Q: The target is nitrate reductase from Hyphomicrobiales, possibly one domain of it, and the binder is a 63-residue minibinder. What follows rests on a structural model's predictions, which are plausible but have not been tested in the laboratory.
Target sequence: MLRGLFAKRAGIPDPDRVAAERVKALAASLLALPDGAEITVSEIVCLDPACPGTETVILVMPKGGKTRAAKVAAPAAEVGEPELRSALVEAGFGVGA
Starting binder: QHLYYARTYDSDGKTYEYTFEYDKKEPIFPLLLSKGNYAILRYDKKKKQYEVEIYDKNGNLIQ

Structure prediction before any mutation:
């Protein structure tokens, strides 16, 4: 119910769970997290015409540990390994080769 | 001010949505999670990293 009410010139892309699950799986493979850790993928869309774009946020929630966030300046469907690796390193993770 | 839309793809197969206004002086990004939990992301300019807090639906800090 948010689509038409809050957008001046609505450009909210349709959900893409396939892309989101791909990003989640890629992040999990790069991080080698222990059992019980959780990863979520979110997209943030700027609704103003002056700042069009979608960004992807990856939350990494280790069991009993500090949650960290990595952000990629692209929609989930466009997040590749180099962009994700760079964002995870910037967020303070050690990533595998 | 800029109006933002966030969606989270949760492991329960549901998508959680939230609309918020961005304050460029203190950029806080709320993300809605399952079970009514939510994450608050705040960029720490000194660390150049996001600080993240997780709250339950009653507003109690749980992570």
């Amino acid at each position: 119910m948010l689509r038409g009410l809050f957008a001046k010139r609505a450009g909210i892309p349709d959900p893409d769970r396939v892309a989101a699950e791909r990003v989640k799986a890629l992040a999990a493979s790069l991080l080698a997290l222990p059992d019980g850790a959780e990863i979520t993928v979110s997209e943030i869309v700027c609704l103003d015409p002056a700042c069009p774009g979608t960004e992807t946020v990856i939350l990494v929630m280790p069991k009993g540990g500090k949650t960290r966030a990595a952000k990629v300046a692209a929609p989930a469907a466009e997040v590749g390994e180099p962009e994700l690796r760079s964002a995870l390193v910037e967020a303070g993770f050690g990533v595998g080769a | 001010q800029h109006l933002y839309y966030a969606r989270t793809y949760d492991s329960d197969g549901k998508t959680y949505e939230y609309t918020f206004e961005y304050d460029k002086k203190e950029p806080i990004f709320p993300l809605l999670l399952s079970k009514g939990n939510y994450a608050i992301l705040r960029y720490d300019k000194k660390k150049k990293q996001y600080e993240v807090e997780i709250y339950d639906k009653n507003g109690n800090l749980i992570q």
The first step makes three substitutions in the binder: Y to L at position 5 and T to S at position 8, both in strand 1, and L to F at position 31 in strand 3. How does it fare?

A: It is a poorer predicted binder than the start, which remains the current lead. Y5 packs on the target's I12, V45 and L47; L5 keeps L47 and the backbone pairing with V45 but loses the rest. S8 still hydrogen-bonds to the target's S42, while F31 gives up L59. The smaller side chain at 5 may cover too little nonpolar surface, though the trio can't be separated.

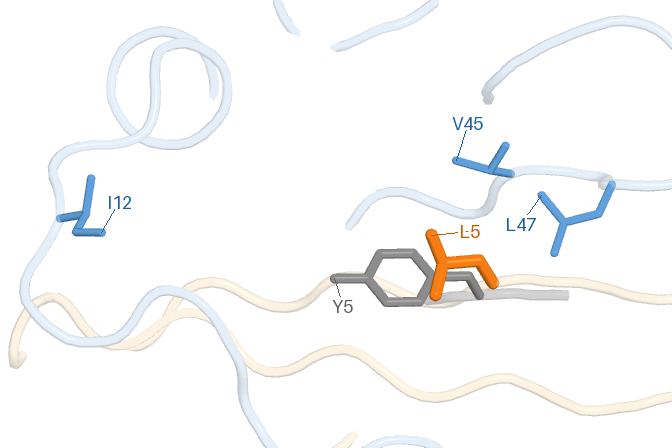
Close-up of Y5L, with the old side chain gray, the new one orange and the target's I12, V45 and L47 blue. Here and below, any dashes link polar atoms that lie close in one sampled model; a bond that most other predictions lack is treated as absent in the text.

Q: From the same lead, the next step puts R to D at position 7 in strand 1, L to M at 33 in strand 3, and E to K at 51 in strand 5. What happens?

A: The combination is predicted to be strongly deleterious, so the lead stands. R7 forms a salt bridge with the target's E43 and its side chain bonds to the backbone of P13. D7 loses both and sits near E43 with the same negative charge. K51 likewise loses E51's salt bridge with the target's K66, while M33 reaches M61. Repulsion where there was attraction is a likely reason, at either charged position.

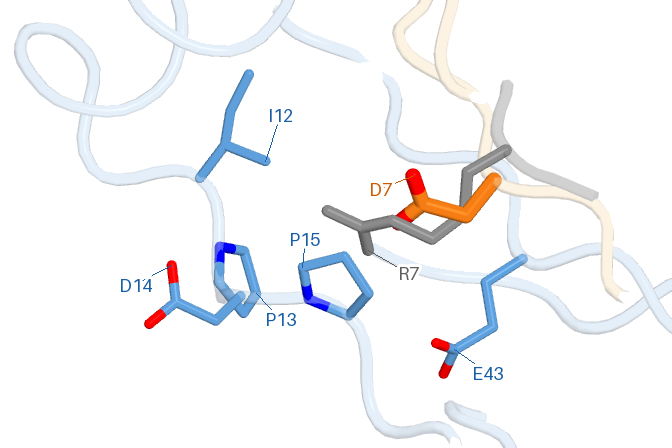
Close-up of R7D beside the target's I12, P13, D14, P15 and E43.

Q: Now strand 1 alone: L to Y at position 3, A to Y at 6, and R to Q at 7. Does the current lead change?

A: No, this version scores below it. L3 packs on the target's L47 and pairs with its backbone; Y3 makes only glancing contact there. Y6 gains packing on I44. Q7 keeps P15 and the backbone pairing with E43, but not the salt bridge, presumably because glutamine is uncharged. The gain at 6 evidently does not offset the rest.

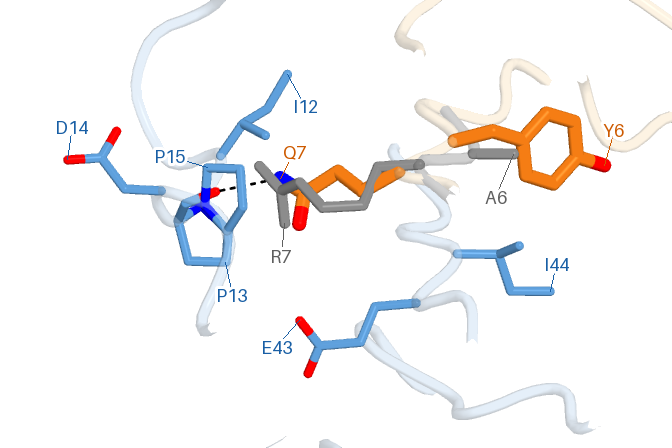
Close-up of R7Q and A6Y with the target's I12, P13, D14, P15, E43 and I44.

Q: What of L to K at position 3, Y to P at 4, and R to Q at 7, again all in strand 1?

A: A predicted loss; the current lead is kept. K3 has no lasting contact in place of L3's hold on the target's L47, and P4 keeps C46 but drops I44. Q7 this time retains its side-chain bond to the backbone of P13, yet still lacks the salt bridge with E43. A charged lysine probably suits the nonpolar L47 poorly.

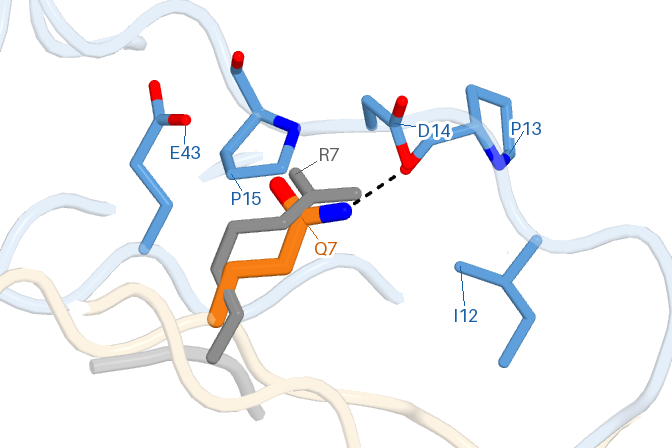
Close-up of R7Q with the target's I12, P13, D14, P15 and E43.

Q: The next step combines Y to H at position 4 and R to M at 7, in strand 1, with G to A at 13 in strand 2. What is the result?

A: It falls far below the current lead in the predictions. H4 keeps the target's C46 but not I44. M7 still packs on and pairs with E43, but without charge it cannot form R7's salt bridge. A13 loses the backbone hydrogen bond that G13 makes to R17, and neighboring Y9 shifts from P15 and D16 toward E21. Which change weighs most is unclear.

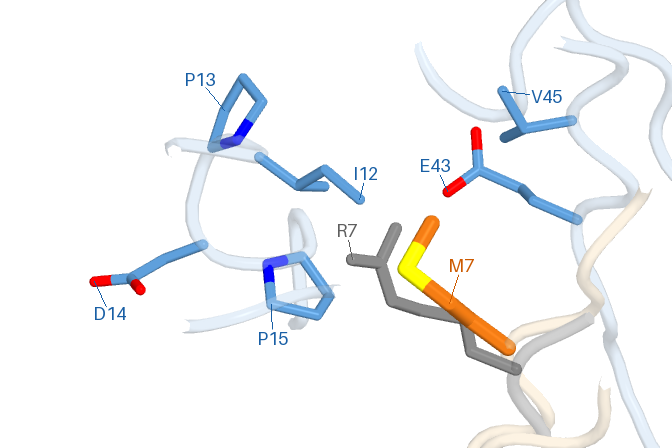
Close-up of R7M beside the target's I12, P13, D14, P15, E43 and V45.

Q: Consider H to K at position 2 and Y to I at 4, in strand 1, with L to I at 41 in strand 4.

A: This trio is predicted to be neutral, and the current lead is retained. K2 gives up H2's hydrogen bond to the target's D48 but still packs there and reaches C51. I4 holds the same I44 and C46 as Y4, and I41 keeps L59 while losing A69. One nonpolar side chain replacing another at 41 may explain part of the tolerance.

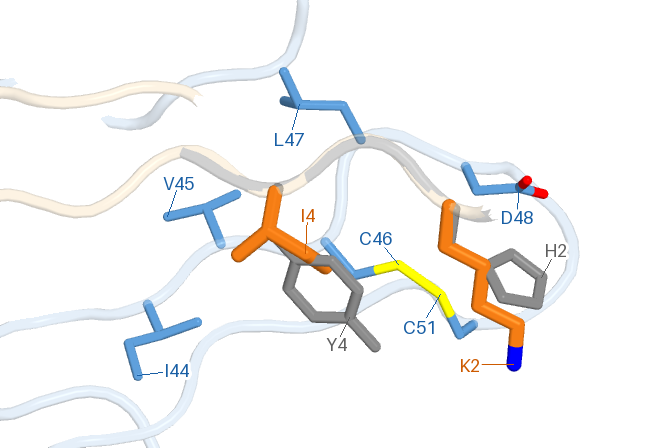
Close-up of Y4I and H2K with the target's I44, V45, C46, L47, D48 and C51.

Q: Next come D to K at position 12 and P to E at 27, both in loops, and T to I at 15 in strand 2. How do they do together?

A: They make a better predicted binder, and this becomes the current lead. Positions 12 and 27 have no steady target contact before or after. T15 only grazes the target's R17, whereas I15 packs on R17 and P15. Against that, the backbones of D10 and K14 lose their hydrogen bonds to R17. The contacts do not show which substitution is responsible.

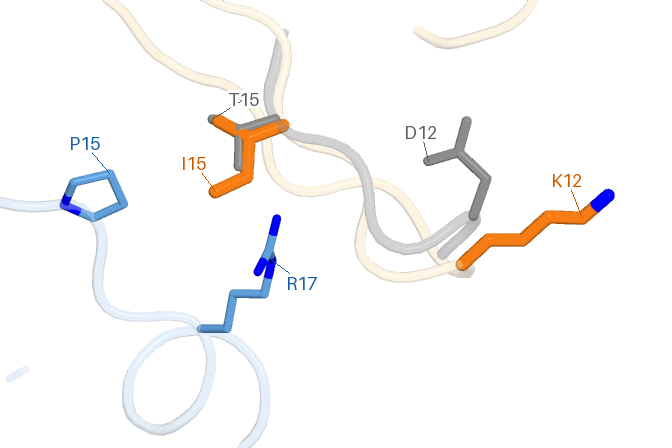
Close-up of T15I and D12K with the target's P15 and R17.

Q: On that lead, strand 2 takes K to G at position 14, I to T at 15, which restores the starting residue, and Y to N at 18. What is predicted?

A: A further gain, so the current lead now carries K12, G14, T15, N18 and E27. The backbone of G14 hydrogen-bonds to the target's R17, and T15 bonds to R17 too, giving up I15's packing on P15. N18 makes no steady contact. Elsewhere R7 now forms a salt bridge with D16, while Y5 loses packing on I12 and V45. Polar contact with R17 plausibly helps, but no single change is isolated.

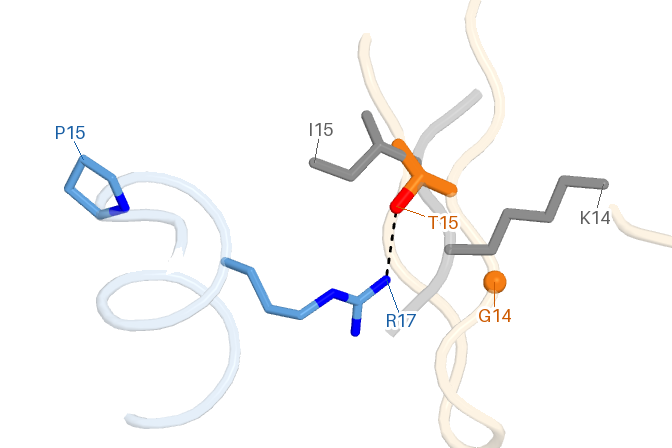
Close-up of I15T and K14G with the target's P15 and R17.

Q: What if strand 1 takes R to H at position 7 and Y to S at 9, and strand 4 takes L to Y at 41?

A: The result is a poorer predicted binder, and the lead is unchanged. H7 packs on the target's P15 but loses the salt bridge with D16. S9 keeps its backbone pairing with V41 but none of Y9's packing on D16, R17 and A20, probably because serine is so small. Y41 trades L59 and A69 for V57. The hydrogen bonds to R17 from positions 13 to 15 vanish as well.

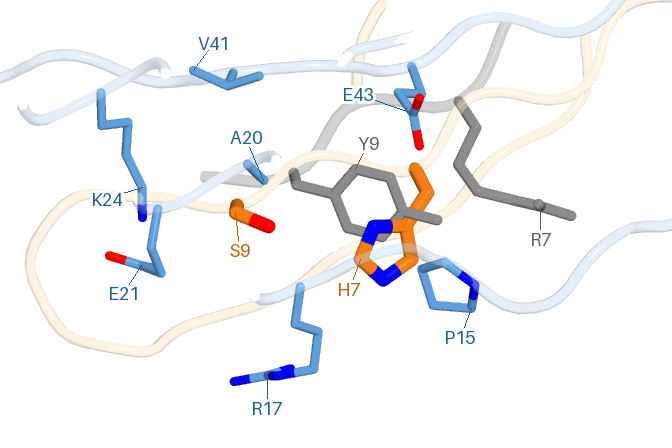
Close-up of Y9S and R7H with the target's P15, R17, A20, E21, K24, V41 and E43.

Q: And H to K at position 2 with A to F at 6, in strand 1, plus L to K at 31 in strand 3?

A: Strongly deleterious, according to the predictions, so the current lead holds. K2 loses the hydrogen bond to the target's D48 and the packing on C46. F6 gains packing on I44, but K31 only grazes S42, where L31 packs. Since H2K also belonged to a neutral trio, the charge brought in at 31 is a reasonable suspect, though not a proven one.

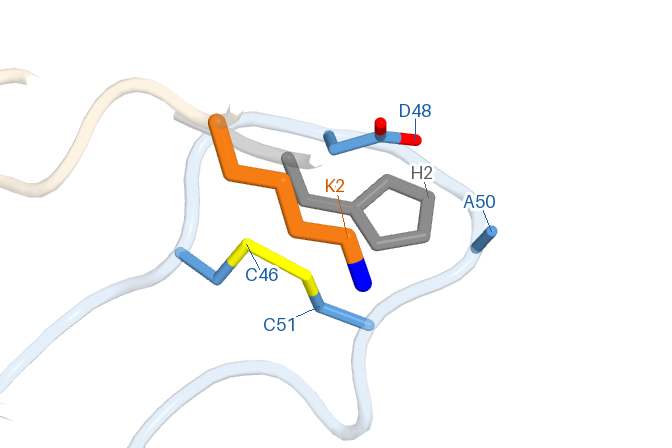
Close-up of H2K with the target's C46, D48, A50 and C51.

Q: The following step has R to K at position 7 and D to S at 10, in strand 1, and Q to D at 63 in the end loop. Is it better or worse?

A: Worse, by a plain predicted margin; the lead stays. K7 keeps the backbone pairing with the target's E43 but not R7's salt bridge with D16, although it is also positive. S10 retains light contact with R17 and E21, and D63 gains a hydrogen bond to T67. Positive charge alone may therefore not be enough at 7.

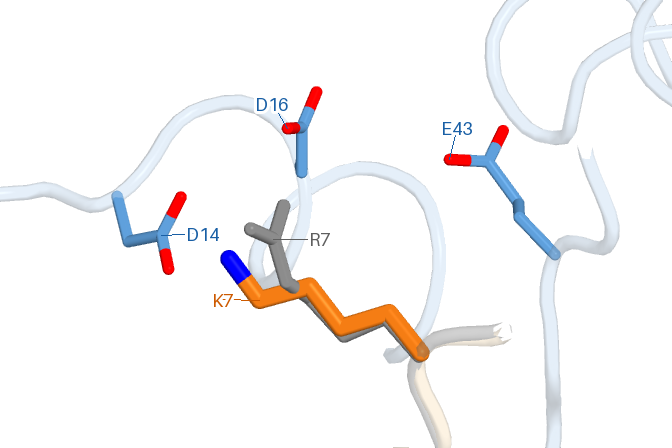
Close-up of R7K with the target's D14, D16 and E43.

Q: Try Y to I at position 9 in strand 1, L to I at 31 in strand 3, and V to S at 52 in strand 5.

A: This design scores below the current lead, which is kept. I9 holds the target's R17 and A20 and adds E21, but loses D16. I31 still packs on S42. S52 gains a side-chain bond to the backbone of T67, yet drops V52's packing on L59, R68 and A69. A small polar residue probably covers that patch less well.

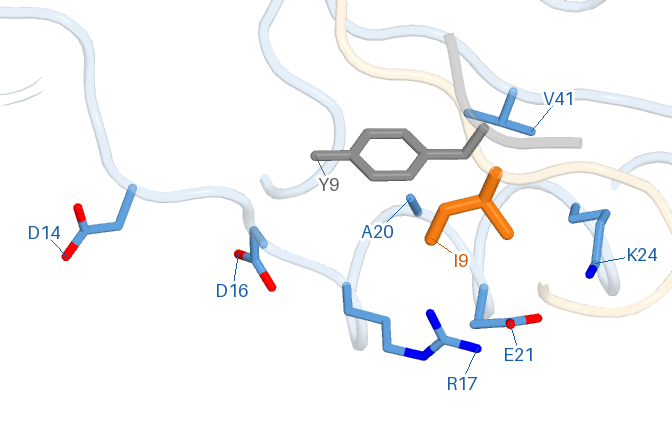
Close-up of Y9I with the target's D14, D16, R17, A20, E21, K24 and V41.

Q: What do H to R at position 2 and L to V at 3, in strand 1, do alongside F to Y at 29 in strand 3?

A: Together they bring a predicted loss, leaving the lead in place. R2 keeps the target's C46 and C51 but loses D48 altogether. V3 still pairs with the backbone of L47 without packing on it, perhaps because valine is smaller. Y29 keeps I44 and gains a hydrogen bond to K71, at the cost of V57.

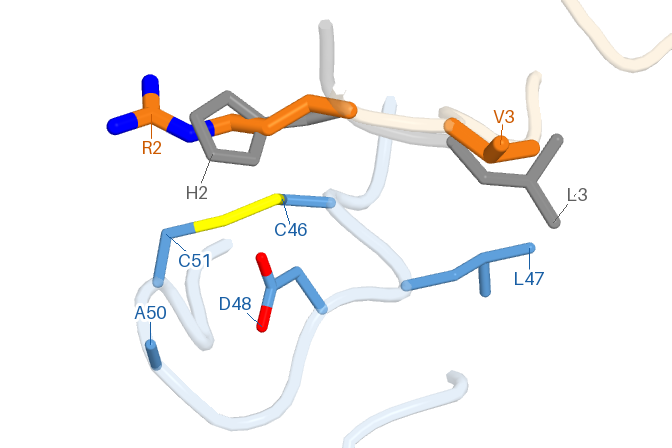
Close-up of H2R and L3V with the target's C46, L47, D48, A50 and C51.

Q: Now D to S at position 10 in strand 1, with K to S at 48 and Y to Q at 50 in strand 5. Where does that land?

A: Far below the current lead, which is unchanged. Y50 packs on the target's A69 and K71 and hydrogen-bonds to K71; Q50 merely brushes both. The backbone of S10 gains a hydrogen bond to R17, while S48 loses a light touch on E90. Losing the aromatic ring at 50 is a likely contributor, though R7's salt bridge with D16 disappears too.

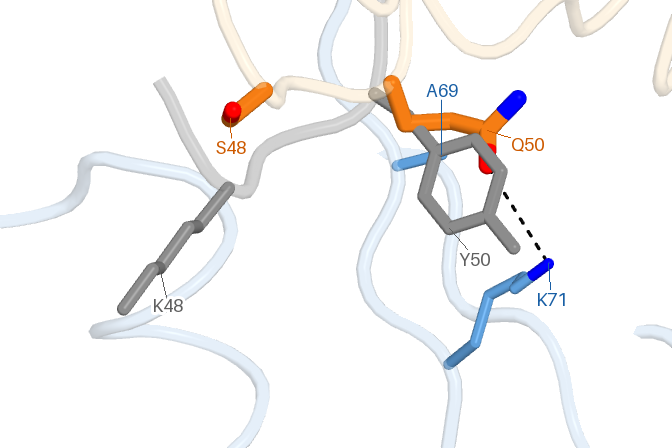
Close-up of Y50Q and K48S with the target's A69 and K71.

Q: Suppose position 7 in strand 1 goes from R to Y, 29 in strand 3 from F to Y, and 63 in the end loop from Q to E.

A: The trio is predicted to be deleterious, and the lead remains. Y7 packs on the target's I12, D14 and P15 and bonds to the backbone of P13, but cannot form R7's salt bridge with D16. Y29 again gains K71 and loses V57, and E63 loses its light touch on G65. The contacts gained at 7 leave the drop only partly explained.

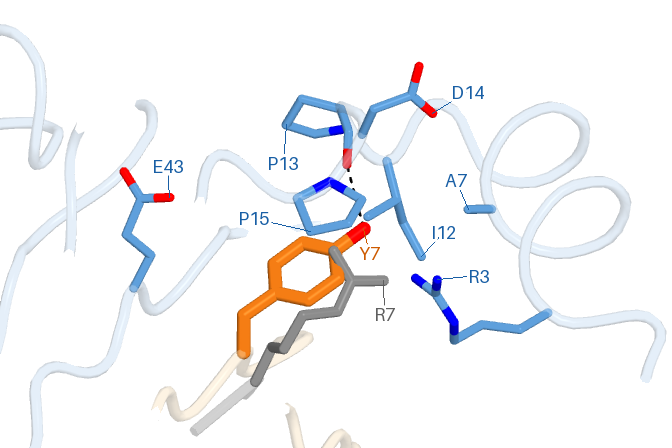
Close-up of R7Y with the target's R3, A7, I12, P13, D14, P15 and E43.

Q: What about F to I at position 20 in strand 2, L to K at 31 in strand 3, and A to L at 39 in strand 4?

A: The prediction is a large loss, and the current lead survives. I20 no longer packs on the target's I44, and K31 has no steady contact where L31 packed on S42. L39 does gain L59. F29 also comes away from I44, so nonpolar contact thins out; the charged lysine may be part of the cause.

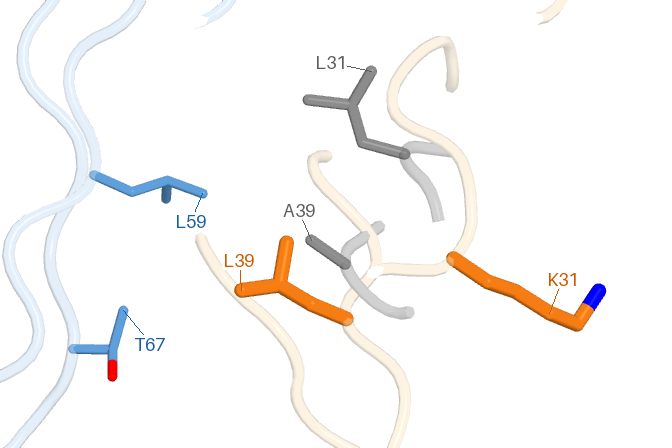
Close-up of L31K and A39L, the old binder laid onto the new pose, with the target's L59 and T67.

Q: Which design is best overall, and how does it compare with the start?

A: The best is the lead carrying D12K, K14G, Y18N and P27E, with T15 as it began. It is predicted to be a far better binder than the start.
Final binder: QHLYYARTYDSKGGTYENTFEYDKKEEIFPLLLSKGNYAILRYDKKKKQYEVEIYDKNGNLIQ

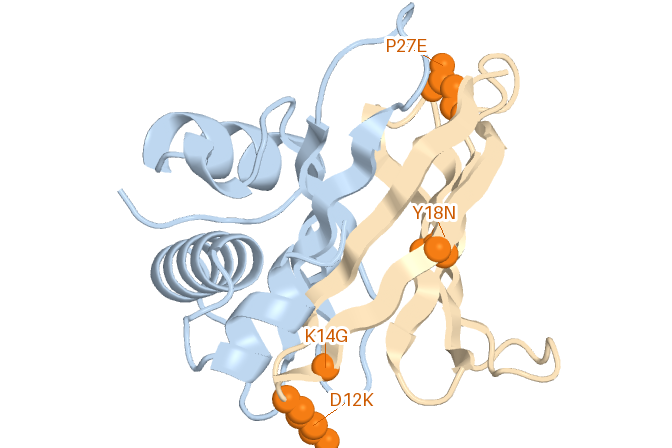
The whole final complex, target pale blue and binder pale orange, with the side chains that differ from the start as orange spheres.

Q: What, then, does this target want from a binder?

A: The predictions favor a first strand that pairs with the target's strand from V41 to L47. Position 3 favors leucine, to pack on L47, and position 5 tyrosine. Position 4 wants a nonpolar or aromatic side chain: isoleucine is tolerated, while proline and histidine appear only in losing trios. Position 7 favors arginine, which can pair with acidic E43 or D16; every replacement tried there sits in a losing trio, and an acidic one looks especially risky. Position 9 favors tyrosine against D16, R17 and A20.

In strand 2, glycines at 13 and 14 and threonine at 15 suit R17. Aromatic residues at 20 and 29 cover I44, and leucine at 31 belongs in this nonpolar region, where lysine is best avoided. Tyrosine at 50 and valine at 52 serve the patch around A69. Position 2 is less settled, since lysine there appears in both a neutral and a losing trio. Because substitutions were always made together, these are preferences rather than proven single effects.